# Side-chain changes in a nanobody against a terminase small subunit

The starting design is a nanobody (VHH) modelled against a terminase small subunit from bacteria.

Target sequence: MPESEGRQYLPSFAELVDRLTVDQIKEVLAPSGGGLIADEIRTLENDIDLIIDQQDVTLSARMLRKVIVIAQINLHIWHNKDQMQAEPDRYAELLTMAHQLNGIRNRIKNSLLDDSGDATDAARHTNTETDGLEGWDISL

Starting nanobody: EVQLVESGGGLVQPGRSLTLSCAASGFTVSDYSMGWYRQAPGKQRELVAAIDNEVTLYADSVKGRFTISRDNAKNSIYLQMNSLRPEDTALYYCAAFDFNDVLLYWGQGTQVTVSS

In silico complex, binder last:
């Protein structure tokens, strides 16, 4: 797995977790990609385990809660996509909500960067706009 | 790394036209629902126009005056703004939503100011 002659870049813990939650949604809700998605999920699991070991990440209950919120947000955004197609009159509302939810997701991902020791200015997400979104003032 | 870079903003007189551009890197614009939003001082960000495949959507306040378009060869989207009014004054943002991977991005914005 590790290269004997060079460095291999891995995405941050926060990025890998975000990708894992999306792939888990795809495995359940988009079955046409099932076999390839399962292989991707195993790769993400292995990469997350490597990051945990390499960076000595201590998984806390608070970190697990952040992962749960990211999964919840990603599922909401996924369903907004379906609703935008089914309800064209609400397209603008639902698209705006998806971008606002993404702002919260990015705030949580930035917090995970801090937890995992990946926090650099280059790694931080700046797209954290949430103006107008109600109900997401959570205790994290 | 995904980036959206807006350009083409400026100061224009009422009734004139302006074309905004948004250059994308790190993804292919035809794979995304692309849009233009704007935010005037003291107001919330609002959708102005969106393009998904060949389907377009416009806010009522800009219908007939603004046109969104996509150039896949340049990996860019545009907003043609005609018959500009002072109330169109805002910071204009390019935005992207990838339905397949739940990826949502904003640009940094370009200022449009309509005044005499």
């Amino acid at each position: 797995m590790p290269e004997s002659e060079g460095r291999q870049y891995l995405p941050s813990f926060a990025e890998l977790v975000d990708r894992l939650t999306v792939d888990q949604i795809k495995e359940v809700l988009a079955p046409s990609g099932g076999g390839l998605i399962a292989d991707e999920i195993r790769t993400l699991e292995n990469d997350i385990d490597l990051i945990i070991d390499q960076q000595d990440v201590t998984l806390s209950a608070r970190m697990l809660r952040k992962v749960i919120v990211i999964a919840q947000i990603n599922l909401h955004i996924w369903h907004n996509k379906d609703q935008m197609q089914a309800e064209p009159d609400r397209y603008a509302e639902l698209l705006t909500m998806a971008h606002q939810l993404n702002g919260i997701r990015n705030r949580i991902k930035n917090s995970l960067l801090d937890d995992s020791g990946d926090a650099t200015d280059a790694a931080r997400h700046t797209n954290t706009e949430t103006d107008g979104l109600e109900g997401w003032d959570i205790s994290l | 790394e995904v980036q959206l870079v807006e350009s083409g903003g400026g100061l224009v007189q009422p009734g004139r036209s302006l074309t905004l551009s948004c250059a994308a890197s790190g993804f292919t614009v035809s794979d995304y629902s692309m849009g233009w939003y704007r935010q005037a001082p003291g107001k919330q960000r609002e959708l102005v126009a969106a393009i998904d495949n060949e389907v377009t959507l416009y806010a009522d306040s800009v219908k007939g005056r603004f046109t969104i378009s996509r150039d896949n060869a340049k990996n860019s989207i545009y907003l043609q703004m005609n018959s500009l009014r002072p109330e169109d004054t805002a910071l204009y943002y390019c935005a992207a939503f990838d339905f397949n991977d739940v990826l949502l991005y904003w640009g940094q914005g370009t200022q449009v100011t309509v005044s005499s």

The nanobody sits on a mostly helical surface. Its CDR3 loop reaches target residues including Val22, Lys26 and Ile77, CDR2 lies by target Tyr91 and Ala92, and the framework meets target His99. Numbering is sequential along each chain, not by an antibody scheme.

All structures and binding effects here are computed, not measured, and may be mistaken. Each candidate is made from, and compared with, the best design so far, called the template.

## Val102 to Glu

Problem: The binder's Val102 rests against target Val22 and Ile77 and makes a backbone hydrogen bond to target Arg105. What does glutamate do here?

Solution: Computed binding goes down sharply, and the nanobody cannot be placed reliably. A charge is probably costly beside these hydrophobic residues.

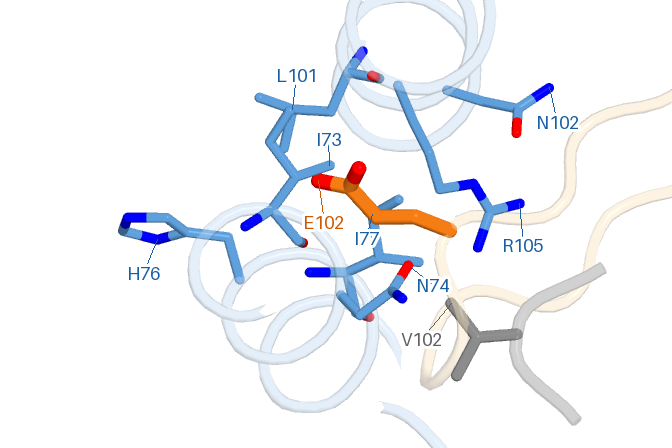
Val102 (gray) to Glu (orange), overlaid on the template's pose, with target residues including Asn74, Ile77 and Arg105 in blue. Only one of the repeated predictions is pictured each time, with dashes for its possible hydrogen bonds; the text goes by what most predictions agree on, which may be fewer bonds.

## Leu104 to Tyr

Problem: The binder's Leu104 touches target Ala98, His99 and Asn102. How does tyrosine compare?

Solution: Computed binding is about level, so the template stays. Tyrosine hydrogen-bonds to target His99 but leaves Ala98, while binder Arg45 gains a backbone hydrogen bond with target Thr126. Gains and losses may cancel.

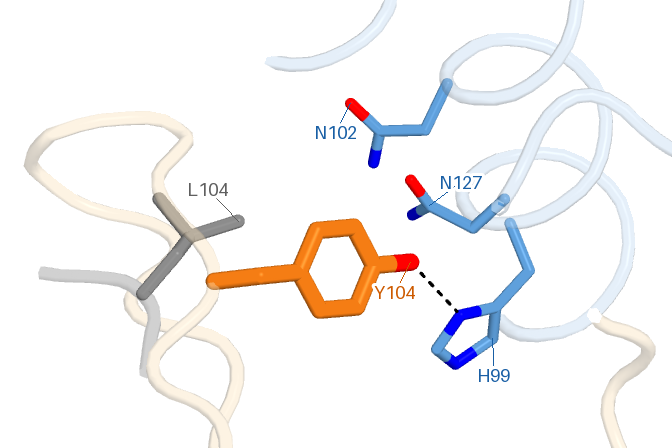
Leu104 to Tyr in the candidate's pose, near target His99, Asn102 and Asn127.

## Leu57 to Ile and Val102 to Leu

Problem: The binder's Leu57 lies against target Tyr91 and Ala92, and its Val102 against target Val22 and Ile77. What follows from isoleucine at 57 and leucine at 102?

Solution: Computed binding goes up, and this candidate becomes the template. Ile57 meets target Ala92, Leu95 and Thr96. Leu102 keeps valine's contacts and adds target Asn74. A closer fit is the likely reason, though neither change can be credited alone.

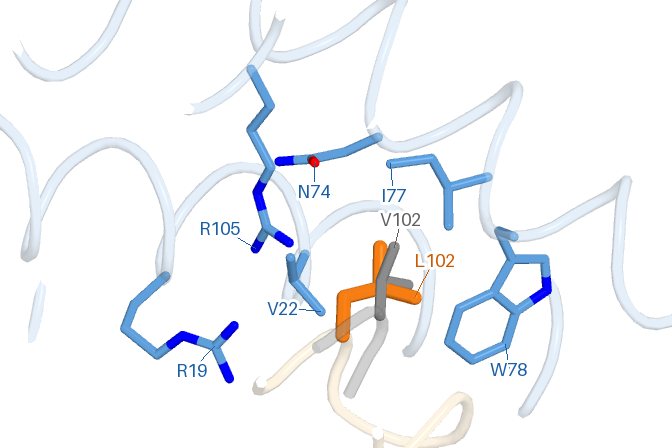
Val102 to Leu among target Val22, Asn74, Ile77 and Arg105.

## Val55 to Arg and Asp101 to Val

Problem: The binder's Val55 touches target Tyr91 and Ala92, and its Asp101 forms a salt bridge with target Lys26. What if they become arginine and valine?

Solution: The pair is computed to be unfavorable. Arg55 hydrogen-bonds to the backbone of target Met84, but Val101 only grazes target Val22 and Lys26, and the nanobody shifts. The lost salt bridge may contribute.

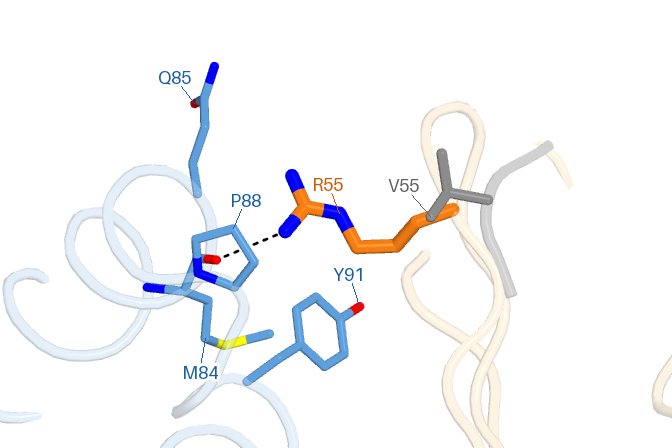
Val55 to Arg in the candidate's pose, near target Met84 and Tyr91.

## Asp52 to Glu and Asn100 to Phe

Problem: In CDR2, Asp52 hydrogen-bonds to target Tyr91 and touches Leu95. In CDR3, Asn100 brushes target Lys26, Trp78 and Lys81. How do glutamate and phenylalanine fare in their places?

Solution: Computed binding goes down. Glu52 keeps the hydrogen bond but loses target Leu95, and Phe100 leans on target Lys26. The pose shifts and binder Tyr37 loses its hydrogen bond to target His99, suggesting that the added bulk disturbs the fit.

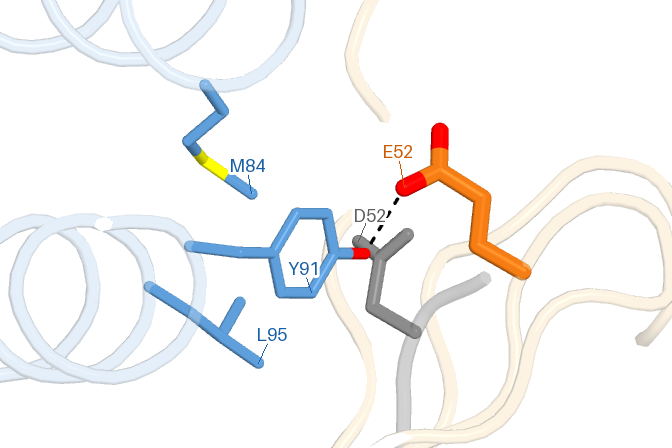
Asp52 to Glu beside target Met84, Tyr91 and Leu95.

## Phe97 to Gln

Problem: Phe97, in CDR3, contacts target Ile77. What happens with glutamine instead?

Solution: The change is computed to be strongly unfavorable, despite a new hydrogen bond to target Asn102. One polar contact apparently cannot replace the ring's hydrophobic packing.

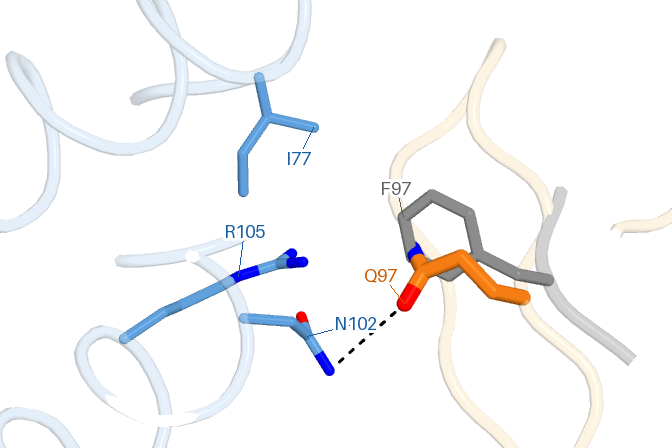
Phe97 to Gln with target Ile77, Asn102 and Arg105.

## Leu104 to Glu

Problem: In the current template, the binder's Leu104 only skims target Asn102 and Asn127. What does a negative charge do here?

Solution: Glutamate is computed to be favorable and joins Ile57 and Leu102 in the template. It hydrogen-bonds to target Asn102, Asn106 and Asn127, whose amides probably suit a carboxylate better than a hydrocarbon. Nearby, binder Phe97 trades target Ile77 for His99.

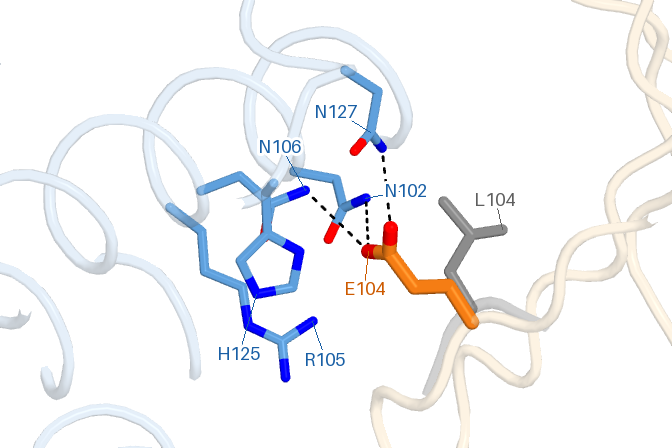
Leu104 to Glu with target Asn102, Asn106 and Asn127.

## Phe97 to Ser and Leu103 to Asn

Problem: The binder's Phe97 now rests on target His99, and its Leu103 on target Arg19. What comes of serine at 97 and asparagine at 103?

Solution: Computed binding goes down steeply. Ser97 hardly reaches target His99 and Asn103 finds no lasting partner. Binder Ser33 gains a hydrogen bond to target His99, but the lost packing seems to matter more.

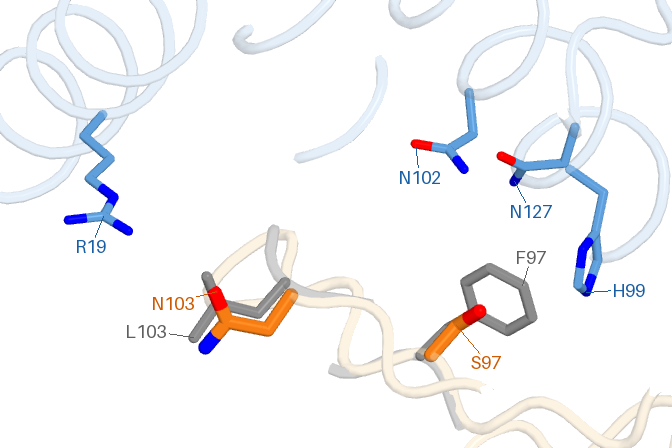
Phe97 to Ser and Leu103 to Asn near target Arg19 and His99.

## Phe97 to Trp and Leu103 to Ile

Problem: The same binder residues, against target His99 and Arg19, become tryptophan and isoleucine. How does this hydrophobic pair do?

Solution: It is computed to be unfavorable. Trp97 spreads across target Ile77, Ala98, His99 and Asn102, while Ile103 holds no steady contact. Losing target Arg19 or accommodating the larger ring could be responsible.

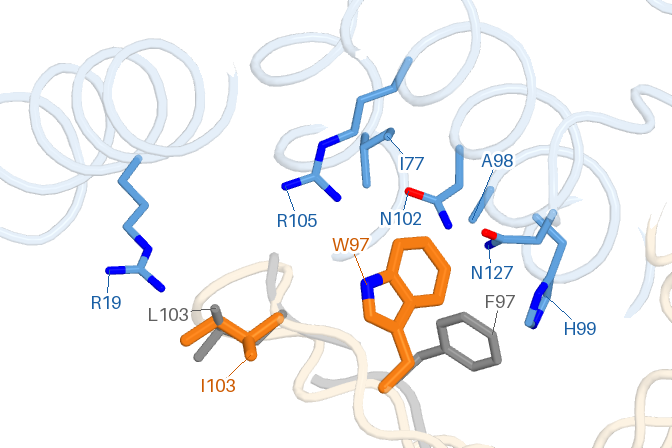
Phe97 to Trp and Leu103 to Ile near target Arg19, Ile77, Ala98 and His99.

## Asp101 to Leu

Problem: The binder's Asp101 pairs with target Lys26 and makes a backbone hydrogen bond to target Arg19. What is the effect of leucine?

Solution: Computed binding goes down. Leucine still touches target Lys26, but both polar interactions disappear. As the candidate with valine here also suggests, the negative charge probably matters.

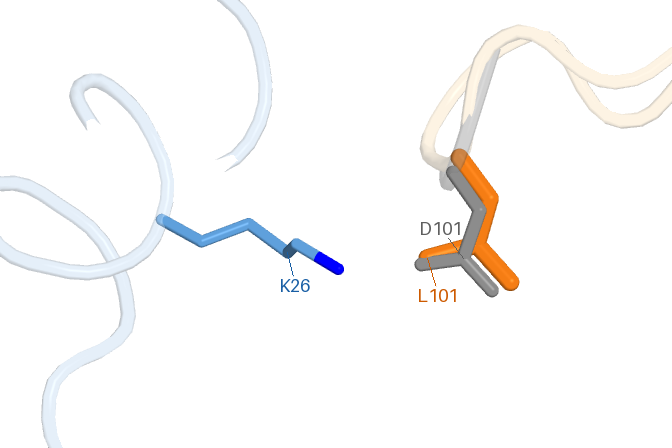
Asp101 to Leu beside target Lys26.

## Ala50 to His and Phe99 to Asn

Problem: Ala50 in CDR2 touches target His99, and Phe99 in CDR3 covers target Ala98 and His99. What if the alanine becomes histidine and the phenylalanine asparagine?

Solution: Together they are computed to be highly unfavorable, and no dependable pose emerges. Crowding at binder position 50 or loss of the phenyl ring is plausible, but there are no reliable contacts to tell.

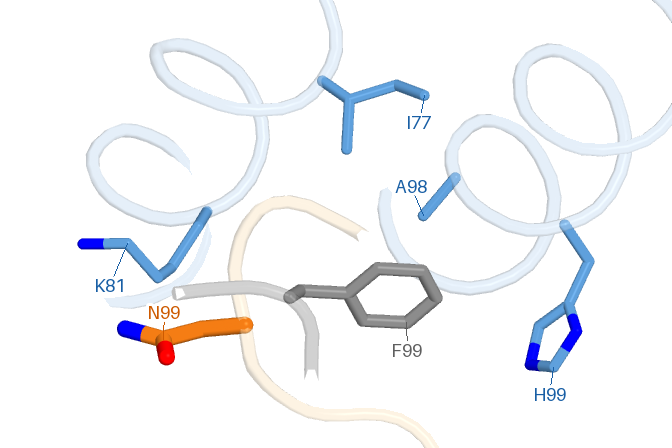
Phe99 to Asn, overlaid on the template's pose, near target Ala98 and His99.

## Asp52 to Asn

Problem: The binder's Asp52 still hydrogen-bonds to target Tyr91 and touches Leu95. How does its neutral counterpart, asparagine, compare?

Solution: Computed binding goes down by a wide margin. Asn52 keeps no stable contact with the target. Since the shapes are so similar, the carboxylate may be the better partner for the tyrosine hydroxyl.

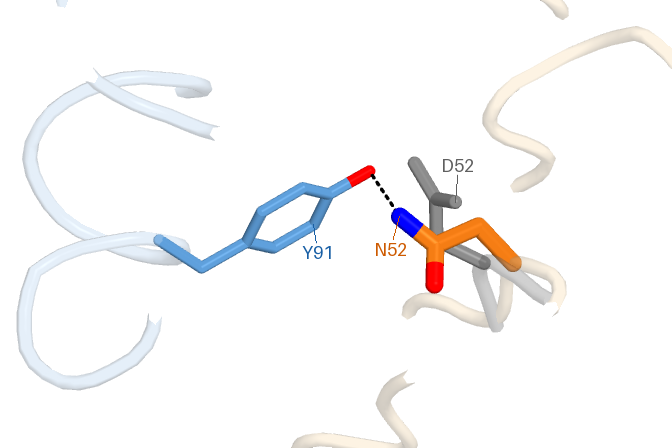
Asp52 to Asn in the candidate's pose, with target Tyr91.

## Asp52 to Ile

Problem: What if that same aspartate, beside target Tyr91 and Leu95, becomes isoleucine?

Solution: This is computed to be very unfavorable too. Ile52 touches target Tyr91, but its side chain cannot hydrogen-bond, and nonpolar contact appears to be a poor substitute.

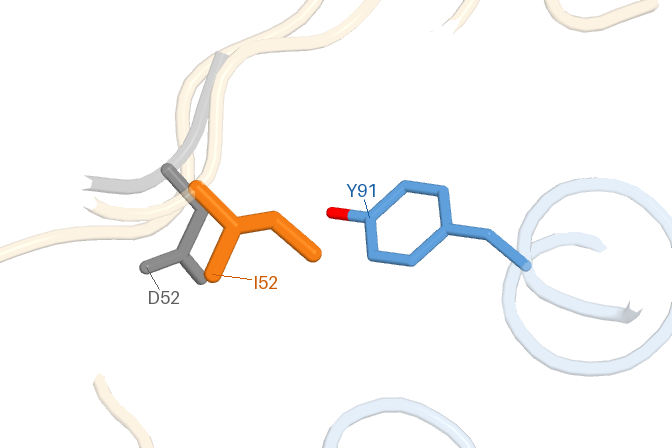
Asp52 to Ile in the candidate's pose, with target Tyr91.

## Ile57 to Glu

Problem: The binder's Ile57 sits against target Ala92, Leu95 and Thr96. How does glutamate fare on this patch?

Solution: Computed binding goes far down. Glu57 retains only target Ala92, probably because a carboxylate prefers water to this largely nonpolar surface.

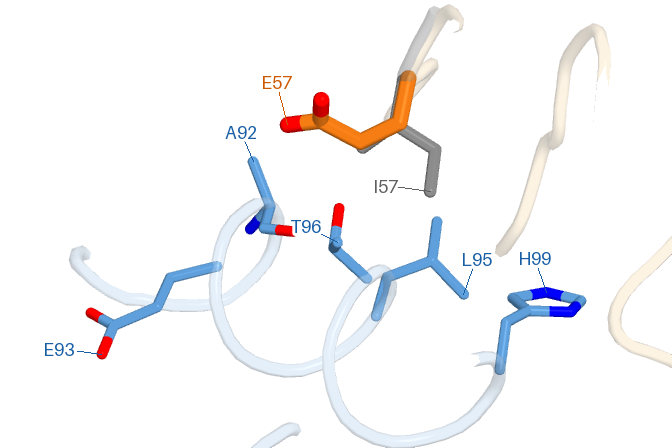
Ile57 to Glu with target Ala92, Glu93, Leu95 and Thr96.

## Asp52 to Gly and Val55 to Ile

Problem: The binder's Asp52 engages target Tyr91 and Leu95, and its Val55 meets target Tyr91 and Ala92. What do glycine at 52 and isoleucine at 55 bring?

Solution: The combination is computed to be unfavorable. Ile55 keeps valine's partners, while Gly52 makes only faint contact, so the missing hydrogen bond is a likely cost. The contacts do not explain why the drop is smaller than with asparagine or isoleucine at 52.

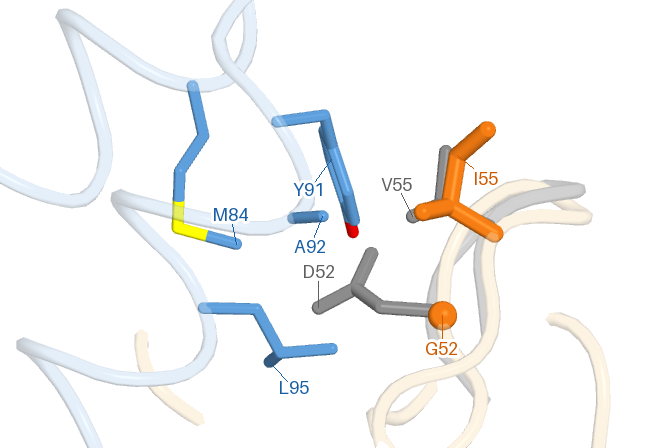
Asp52 to Gly and Val55 to Ile near target Tyr91, Ala92 and Leu95.

## What this target wants from a binder

The best design of the series carries Leu57 to Ile, Val102 to Leu and Leu104 to Glu. Its computed binding is far above the starting design's, and its interface is predicted with confidence.

Final nanobody: EVQLVESGGGLVQPGRSLTLSCAASGFTVSDYSMGWYRQAPGKQRELVAAIDNEVTIYADSVKGRFTISRDNAKNSIYLQMNSLRPEDTALYYCAAFDFNDLLEYWGQGTQVTVSS

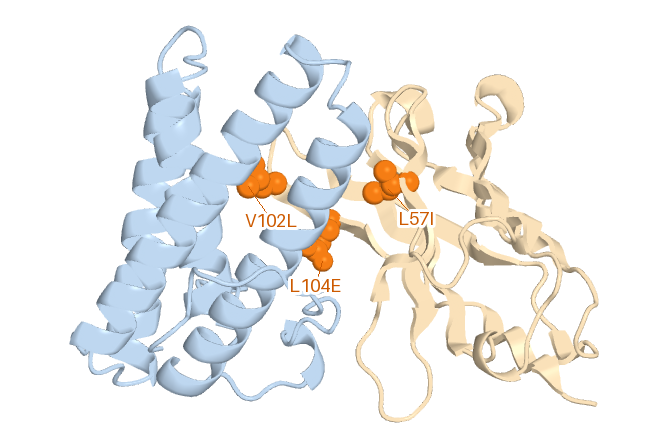
The final complex, with the target pale blue, the nanobody pale orange and the changed side chains as orange spheres.

In CDR3, the predictions favor acidic residues where they have polar partners: Asp101 opposite target Lys26, and Glu104 among target Asn102, Asn106 and Asn127. Hydrophobic residues do much of the rest, with Phe97 and Phe99 at target His99, Leu102 at target Val22 and Ile77, and Leu103 along target Arg19.

In CDR2, they favor Asp52 bonded to target Tyr91, and nonpolar Ala50, Val55 and Ile57 along the same target helix. Evidence for binder positions 50, 55, 99 and 103 comes only from paired changes. Framework residues Tyr37, Arg45, Leu47 and Trp106 complete the interface around target His99, Thr126 and Asn127.

The predictions disfavor glutamate at binder positions 57 and 102, polar replacements for Phe97, and giving up either Asp52 or Asp101.